# Fitting a nanobody to an acidic, partly oily face of ribosomal protein S23

How do you grip a helical surface where oily side chains sit right beside charged ones? Burying methionine or phenylalanine is usually favorable, but covering a neighboring carboxylate strips away its water, and something has to repay that cost. This is the problem posed by our target, the 30S ribosomal protein S23 from Bacillaceae.

The target sequence: MQLTKKDVSNPREQEVYKRALRFRRDIYAIVKDFPKIEKYNMCDQMRRASASVPANFSEGYRNHYYGKERDRLNTALGSTAEIQAFLDMAIMENYISEEQYRKLDDDAEVIFGILLARIKEIDKVLEKEGQGEEE

Our starting nanobody: EVQLVESGGGLVQPGGSLRLSCAASGYTFSIKATGWYRQAPGKGREFVAAIRWNGATAYADSVKGRFTISRDNSKNTVYLQMNSLRAEDTAVYYCAARLSPDYGKPYWGQGTQVTVSS

In silico complex, binder last:
Amino acid sequence: MQLTKKDVSNPREQEVYKRALRFRRDIYAIVKDFPKIEKYNMCDQMRRASASVPANFSEGYRNHYYGKERDRLNTALGSTAEIQAFLDMAIMENYISEEQYRKLDDDAEVIFGILLARIKEIDKVLEKEGQGEEE
Amino acid sequence: EVQLVESGGGLVQPGGSLRLSCAASGYTFSIKATGWYRQAPGKGREFVAAIRWNGATAYADSVKGRFTISRDNSKNTVYLQMNSLRAEDTAVYYCAARLSPDYGKPYWGQGTQVTVSS
């Protein structure tokens, strides 16, 4: 059974959304300097993953159902983690500097933490509804 | 001293499978990330797949759905299962790893040859 959300608000005012847009911009910028062999490989993958984060957050935030929001948040969470794996590989080949790596990895960790916290909040809401439906 | 040793390469027909191994020795705790790159003759080294200490993975689009990276922490070994191999997968495959503490230089293996040919 899908529990509905009382209010469907604008995601553009949420801090995590703003952070995700800046993160996407930064990823798009740094991949421009990667070697040509990665242009349609790591670069494309990193762009798509970074764009996925704000898109899935927004879709979930505006969704009428808590369960559907949770699914979108989990996809955004996974994309954030995937970008961190790409960043680890990029620094291994010196495609990015240690300074760039630390900033971007730190930014991703913040986004990850906010997304996970919202997922946990939704889990508590869904747990309470399941208990309340015993009648 | 940390060493990475790749194994499992060889000659295989199109559509076949191979499993590459990357065994770490000399420093077995605190591997932060391990991944695979490949280099075909006359080309630069390109990303293939990665796995982080927390299990997060990333793949090149060209291998997604065909290759699977995994880790066995008890053996300090990372695997690359390569299915549905194609001629364009022919390359020397290199394992690379970053260890803790966070800012150490990466370690690279010597590479293992994978040849996909009829």

Every structure and outcome here is computed, with binding judged from models of the complex and never measured. Numbering runs sequentially along each chain, without an antibody numbering scheme.

In the starting model, the binder's framework and CDR loops together cover the target's F86, M89 and M92, with acidic residues around them. Each round makes a few substitutions in the best design so far, which we call the incumbent.

## Round 1: K32H and N54D

We begin with binder K32 in CDR1 and N54 in CDR2, neither of which touches the target steadily. The predicted affinity with K32H and N54D falls far behind the incumbent's.

The variant has no reliable docking position, and the old contacts don't explain why. Losing a positive charge and adding a negative one may be unhelpful near an acidic surface.

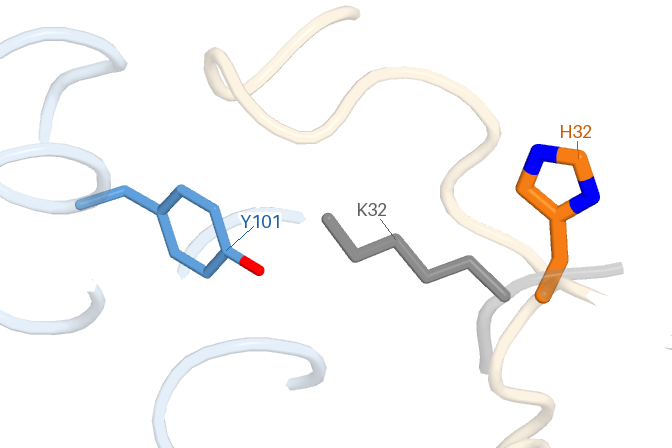
K32H overlaid on the earlier pose near target Y101, with the old side chain gray, the new one orange and the target blue. Each close-up shows one of several predicted models, with close polar atoms joined by dashes; some don't hold up in repeat predictions, and the text doesn't count them.

## Round 2: A56Y, T57N and A96W

In CDR2, A56 rests against target A81, and T57 grazes target E82 and A85. In CDR3, A96 just reaches target M92. The binder carrying A56Y, T57N and A96W is predicted to underperform the incumbent badly.

No convincing complex emerges. Both alanines give way to large rings, so crowding is a plausible cause.

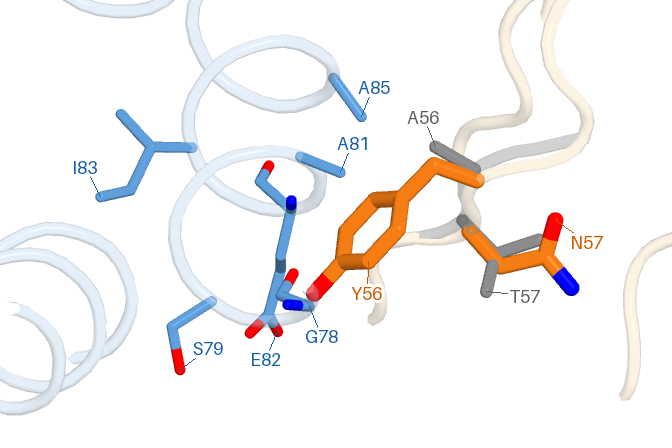
A56Y and T57N overlaid on the earlier pose near target A81, E82 and A85.

## Round 3: G35I, R52Y and Y103Q

Binder G35 lightly touches target M89, and binder Y103 has no steady partner. R52, in CDR2, lies against target Q84, A85 and D88 and forms salt bridges with D88 and D105. The G35I, R52Y and Y103Q variant is predicted to be a far weaker binder than the incumbent.

Its placement is uncertain. Tyrosine cannot balance the acids as arginine does, though the isoleucine could also be short of room.

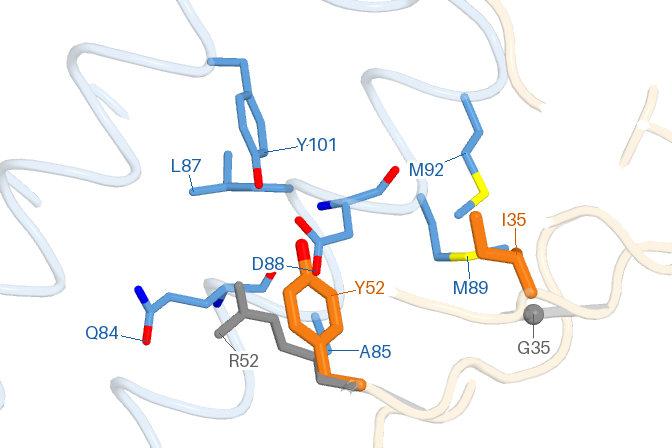
R52Y and G35I overlaid on the earlier pose near target A85, D88 and M89.

## Round 4: A33R, A56K and R98Y

Binder A33 sits against target D88, A56 against target A81, and R98 against target I91 and M92. With A33R, A56K and R98Y, the computed affinity trails the incumbent's by a wide margin.

The model cannot settle on a pose. Extra positive charge sounds attractive here, but long side chains may not fit where alanines already meet the target.

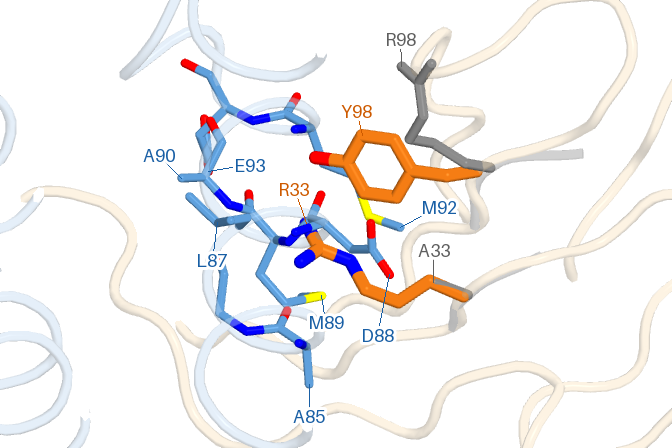
A33R and R98Y overlaid on the earlier pose near target D88, M89 and M92.

## Round 5: F29S, R98I and S100R

We are still working from the starting design, where binder F29 and S100 make no steady contact and R98 leans on target I91 and M92. Carrying F29S, R98I and S100R, the binder is predicted to outperform the incumbent by a large margin, and it takes over with all three substitutions.

I98 keeps the old contacts and adds target D88 and Y101, while S29 and R100 still have no steady partner. Binder K32 now hydrogen-bonds to target Y101 and pairs with D105, although binder D102 comes close to the like-charged target E98. A compact hydrocarbon probably suits this oily patch better than arginine, but we cannot credit it alone.

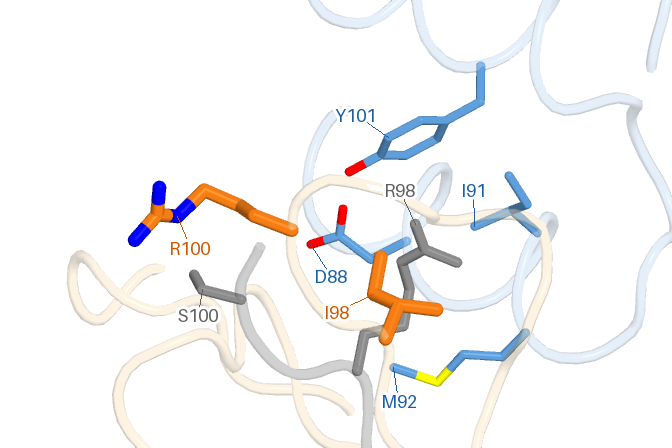
R98I and S100R with target D88, I91, M92 and Y101.

## Round 6: R52W, Y59S and I98Q

Binder R52 now has a hydrogen bond to target Y101 alongside its salt bridges. Binder Y59 bonds through the backbone to target Q45, and I98 covers the patch around I91. The R52W, Y59S and I98Q variant is expected to bind far more weakly than the incumbent.

There is no dependable pose to inspect. Removing the charge at 52 and putting an amide on an oily patch could each be costly.

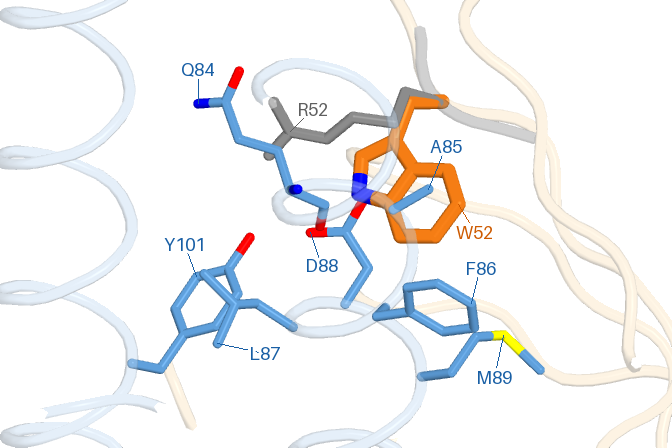
R52W overlaid on the earlier pose near target Q84, D88 and Y101.

## Round 7: R52I and A96F

Binder R52 links target D88 and D105, while A96 now nestles against target M92. The affinity predicted for R52I with A96F is far below the incumbent's.

The docking is unresolved. Isoleucine offers the carboxylates no partner, and phenylalanine at 96 may crowd the site, as tryptophan may have in round 2.

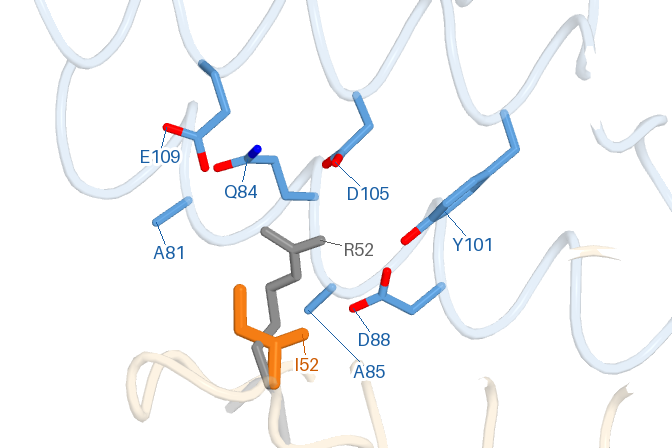
R52I overlaid on the earlier pose near target D88, Y101 and D105.

## Round 8: R52Y and I98L

Here binder R52, with its salt bridges, changes alongside I98, which touches target D88, I91, M92 and Y101. The binder with R52Y and I98L greatly underperforms the incumbent in the prediction.

It finds no trustworthy position. Leucine is a mild change from isoleucine, so suspicion falls mainly on losing the arginine, though branching could matter too.

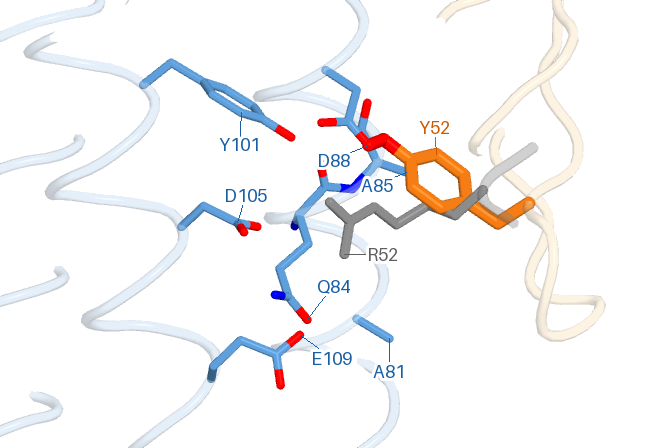
R52Y with target Q84, D88, Y101 and D105.

## Round 9: R52H and G104V

We pair a substitution at R52, the partner of target D88 and D105, with one at CDR3's G104, which has a backbone hydrogen bond to target E98. The R52H and G104V variant is modelled as a much weaker binder than the incumbent.

No clear binding mode appears. Histidine is shorter than arginine and mostly neutral, and valine may restrict a loop shape that glycine allows.

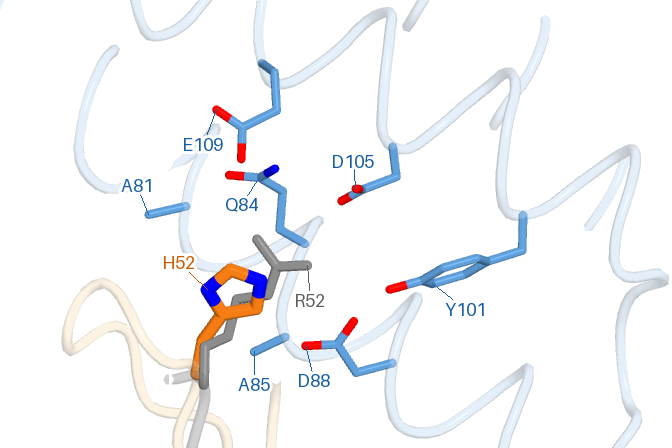
R52H with target D88, Y101 and D105.

## Round 10: Y59W, D102S and G104N

Binder Y59 and G104 make backbone hydrogen bonds to target Q45 and E98 respectively, and binder D102 sits close to that same glutamate. The predicted affinity with Y59W, D102S and G104N roughly equals the incumbent's, so the incumbent stays.

W59 keeps the backbone bond, and S102 replaces the charge repulsion with a hydrogen bond to E98. N104, however, only brushes target I91, N94 and E98. Binder K32 loses its bond to target Y101, and binder F47 trades backbone bonds to target E38 and N41 for packing on N41 and Q45. The gains and losses seem to cancel.

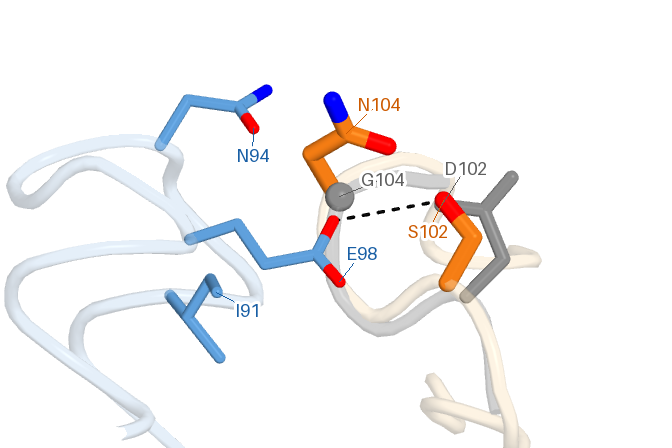
G104N and D102S with target I91, N94 and E98.

## Round 11: A50L and P101T

Binder A50 lies against target M89, and binder P101 has a backbone hydrogen bond to target R102. With A50L and P101T, the binder is expected to perform far worse than the incumbent.

The complex is poorly defined. Leucine suits methionine chemically but may lack the space, and losing proline could loosen CDR3.

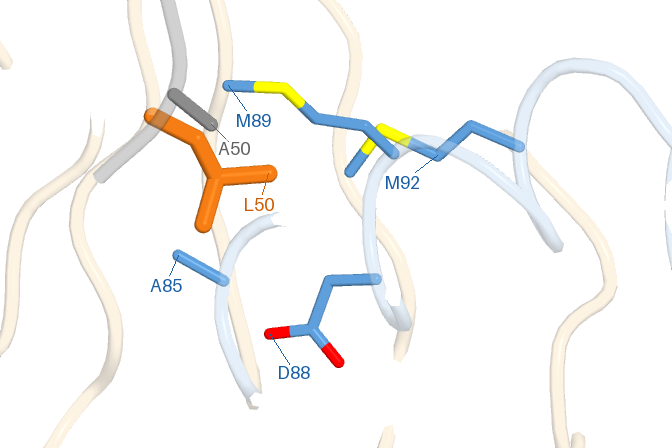
A50L with target A85, D88, M89 and M92.

## Round 12: A58F and Y103F

Binder A58 meets target F86, and binder Y103 now rests on target Y101 and R102. The A58F and Y103F variant is a far weaker predicted binder than the incumbent.

We get no credible pose. Position 103 loses only a hydroxyl, so the added ring at 58 is the likelier obstacle.

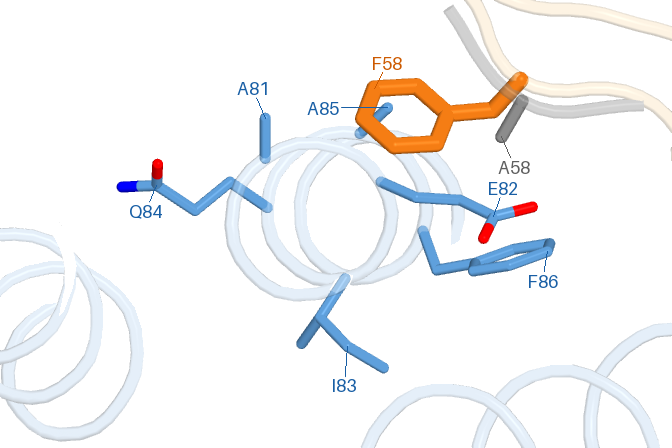
A58F overlaid on the earlier pose near target E82, A85 and F86.

## Round 13: G35N and A97F

Binder G35 skims target M89 and M92, and binder A97 skims M92. The affinity computed for G35N with A97F lags far behind the incumbent's.

This time the binder docks in a shifted position. N35 hydrogen-bonds to target D88, and F97 finds no steady partner. Binder A33 leaves D88, while binder Y37 loses its bond to the target's M89 backbone and its packing on E93. Added bulk may displace the binder, at a cost the new contacts cannot repay.

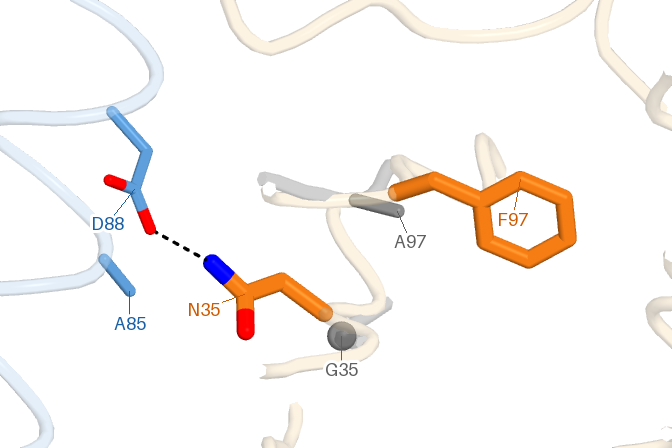
G35N and A97F near target A85 and D88, with the old binder overlaid on the new pose.

## Round 14: K32H and W53Y

Binder K32 hydrogen-bonds to target Y101 and forms a salt bridge with D105, while W53 has no steady contact. The binder carrying K32H and W53Y outperforms the incumbent in predicted binding and replaces it, keeping both substitutions.

H32 retains the hydrogen bond but gives up the salt bridge, Y53 grazes target E109, and binder I98 loses contact with Y101. These contacts don't explain the gain. Notice that K32H also appeared in round 1, with a different companion and background, so one mixed result cannot condemn a substitution.

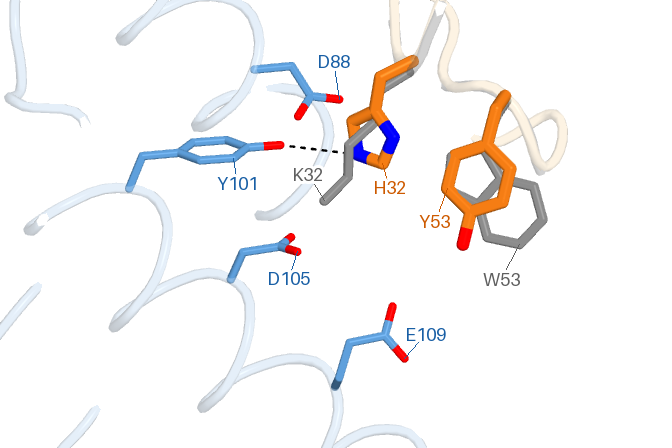
K32H and W53Y with target D88, Y101, D105 and E109.

## Round 15: R52H and Y103L

Binder R52 holds target Q84, D88, Y101 and D105, and binder Y103 lies on target Y101 and R102. The R52H and Y103L variant is predicted to be a weaker binder than the incumbent, which stays.

H52 touches and hydrogen-bonds to D88, but the salt bridges are gone. L103 keeps the tyrosine's partners and adds target E98, while binder F47 loses its backbone bonds to target E38 and N41. Histidine apparently does only part of arginine's job.

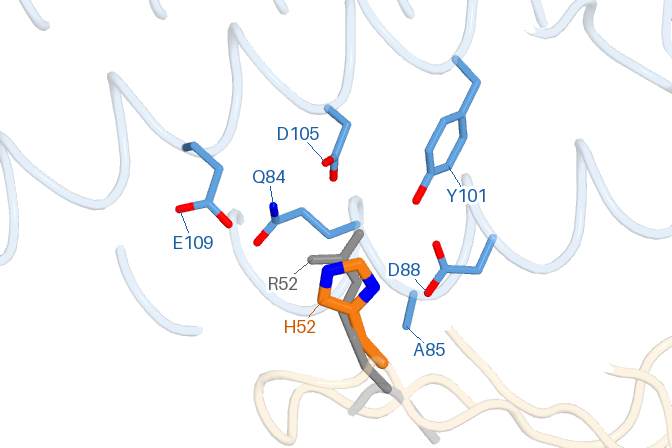
R52H with target Q84, D88, Y101 and D105.

## What this target asks of a binder

The best design comes from round 14. It carries F29S, K32H, W53Y, R98I and S100R, and is predicted to bind far better than the start, with a confidently modelled interface.

Its sequence: EVQLVESGGGLVQPGGSLRLSCAASGYTSSIHATGWYRQAPGKGREFVAAIRYNGATAYADSVKGRFTISRDNSKNTVYLQMNSLRAEDTAVYYCAAILRPDYGKPYWGQGTQVTVSS

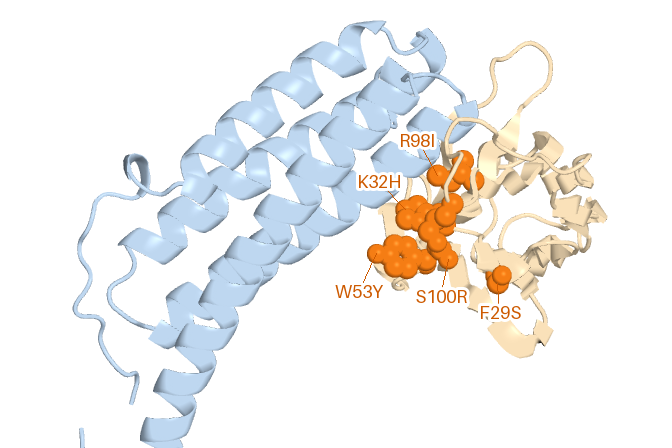
The whole final complex, target pale blue and binder pale orange, with side chains that differ from the start as orange spheres.

The predictions favor covering the target's oily center with a close fit. Binder aromatics Y37, F47 and W108 between them cover target M42, F86, M89 and M92, and the compact, hydrophobic I98 lies on I91 and M92.

Around that center, they favor charged partners for the acids: binder R52 for target D88 and D105, R45 for E93, and K64 for E82. Binder D61 answers the target's basic R48, and H32 hydrogen-bonds to target Y101. Every variant lacking R52 fares worse in the models, although none changes it alone.

Finally, the models favor keeping binder positions 33, 35, 50, 56, 58, 96 and 97 small. Enlargements there, always made alongside other substitutions, come with a lost or shifted pose. What they suggest avoiding is extra bulk where the surfaces already meet, and leaving the target's acids without a positive partner.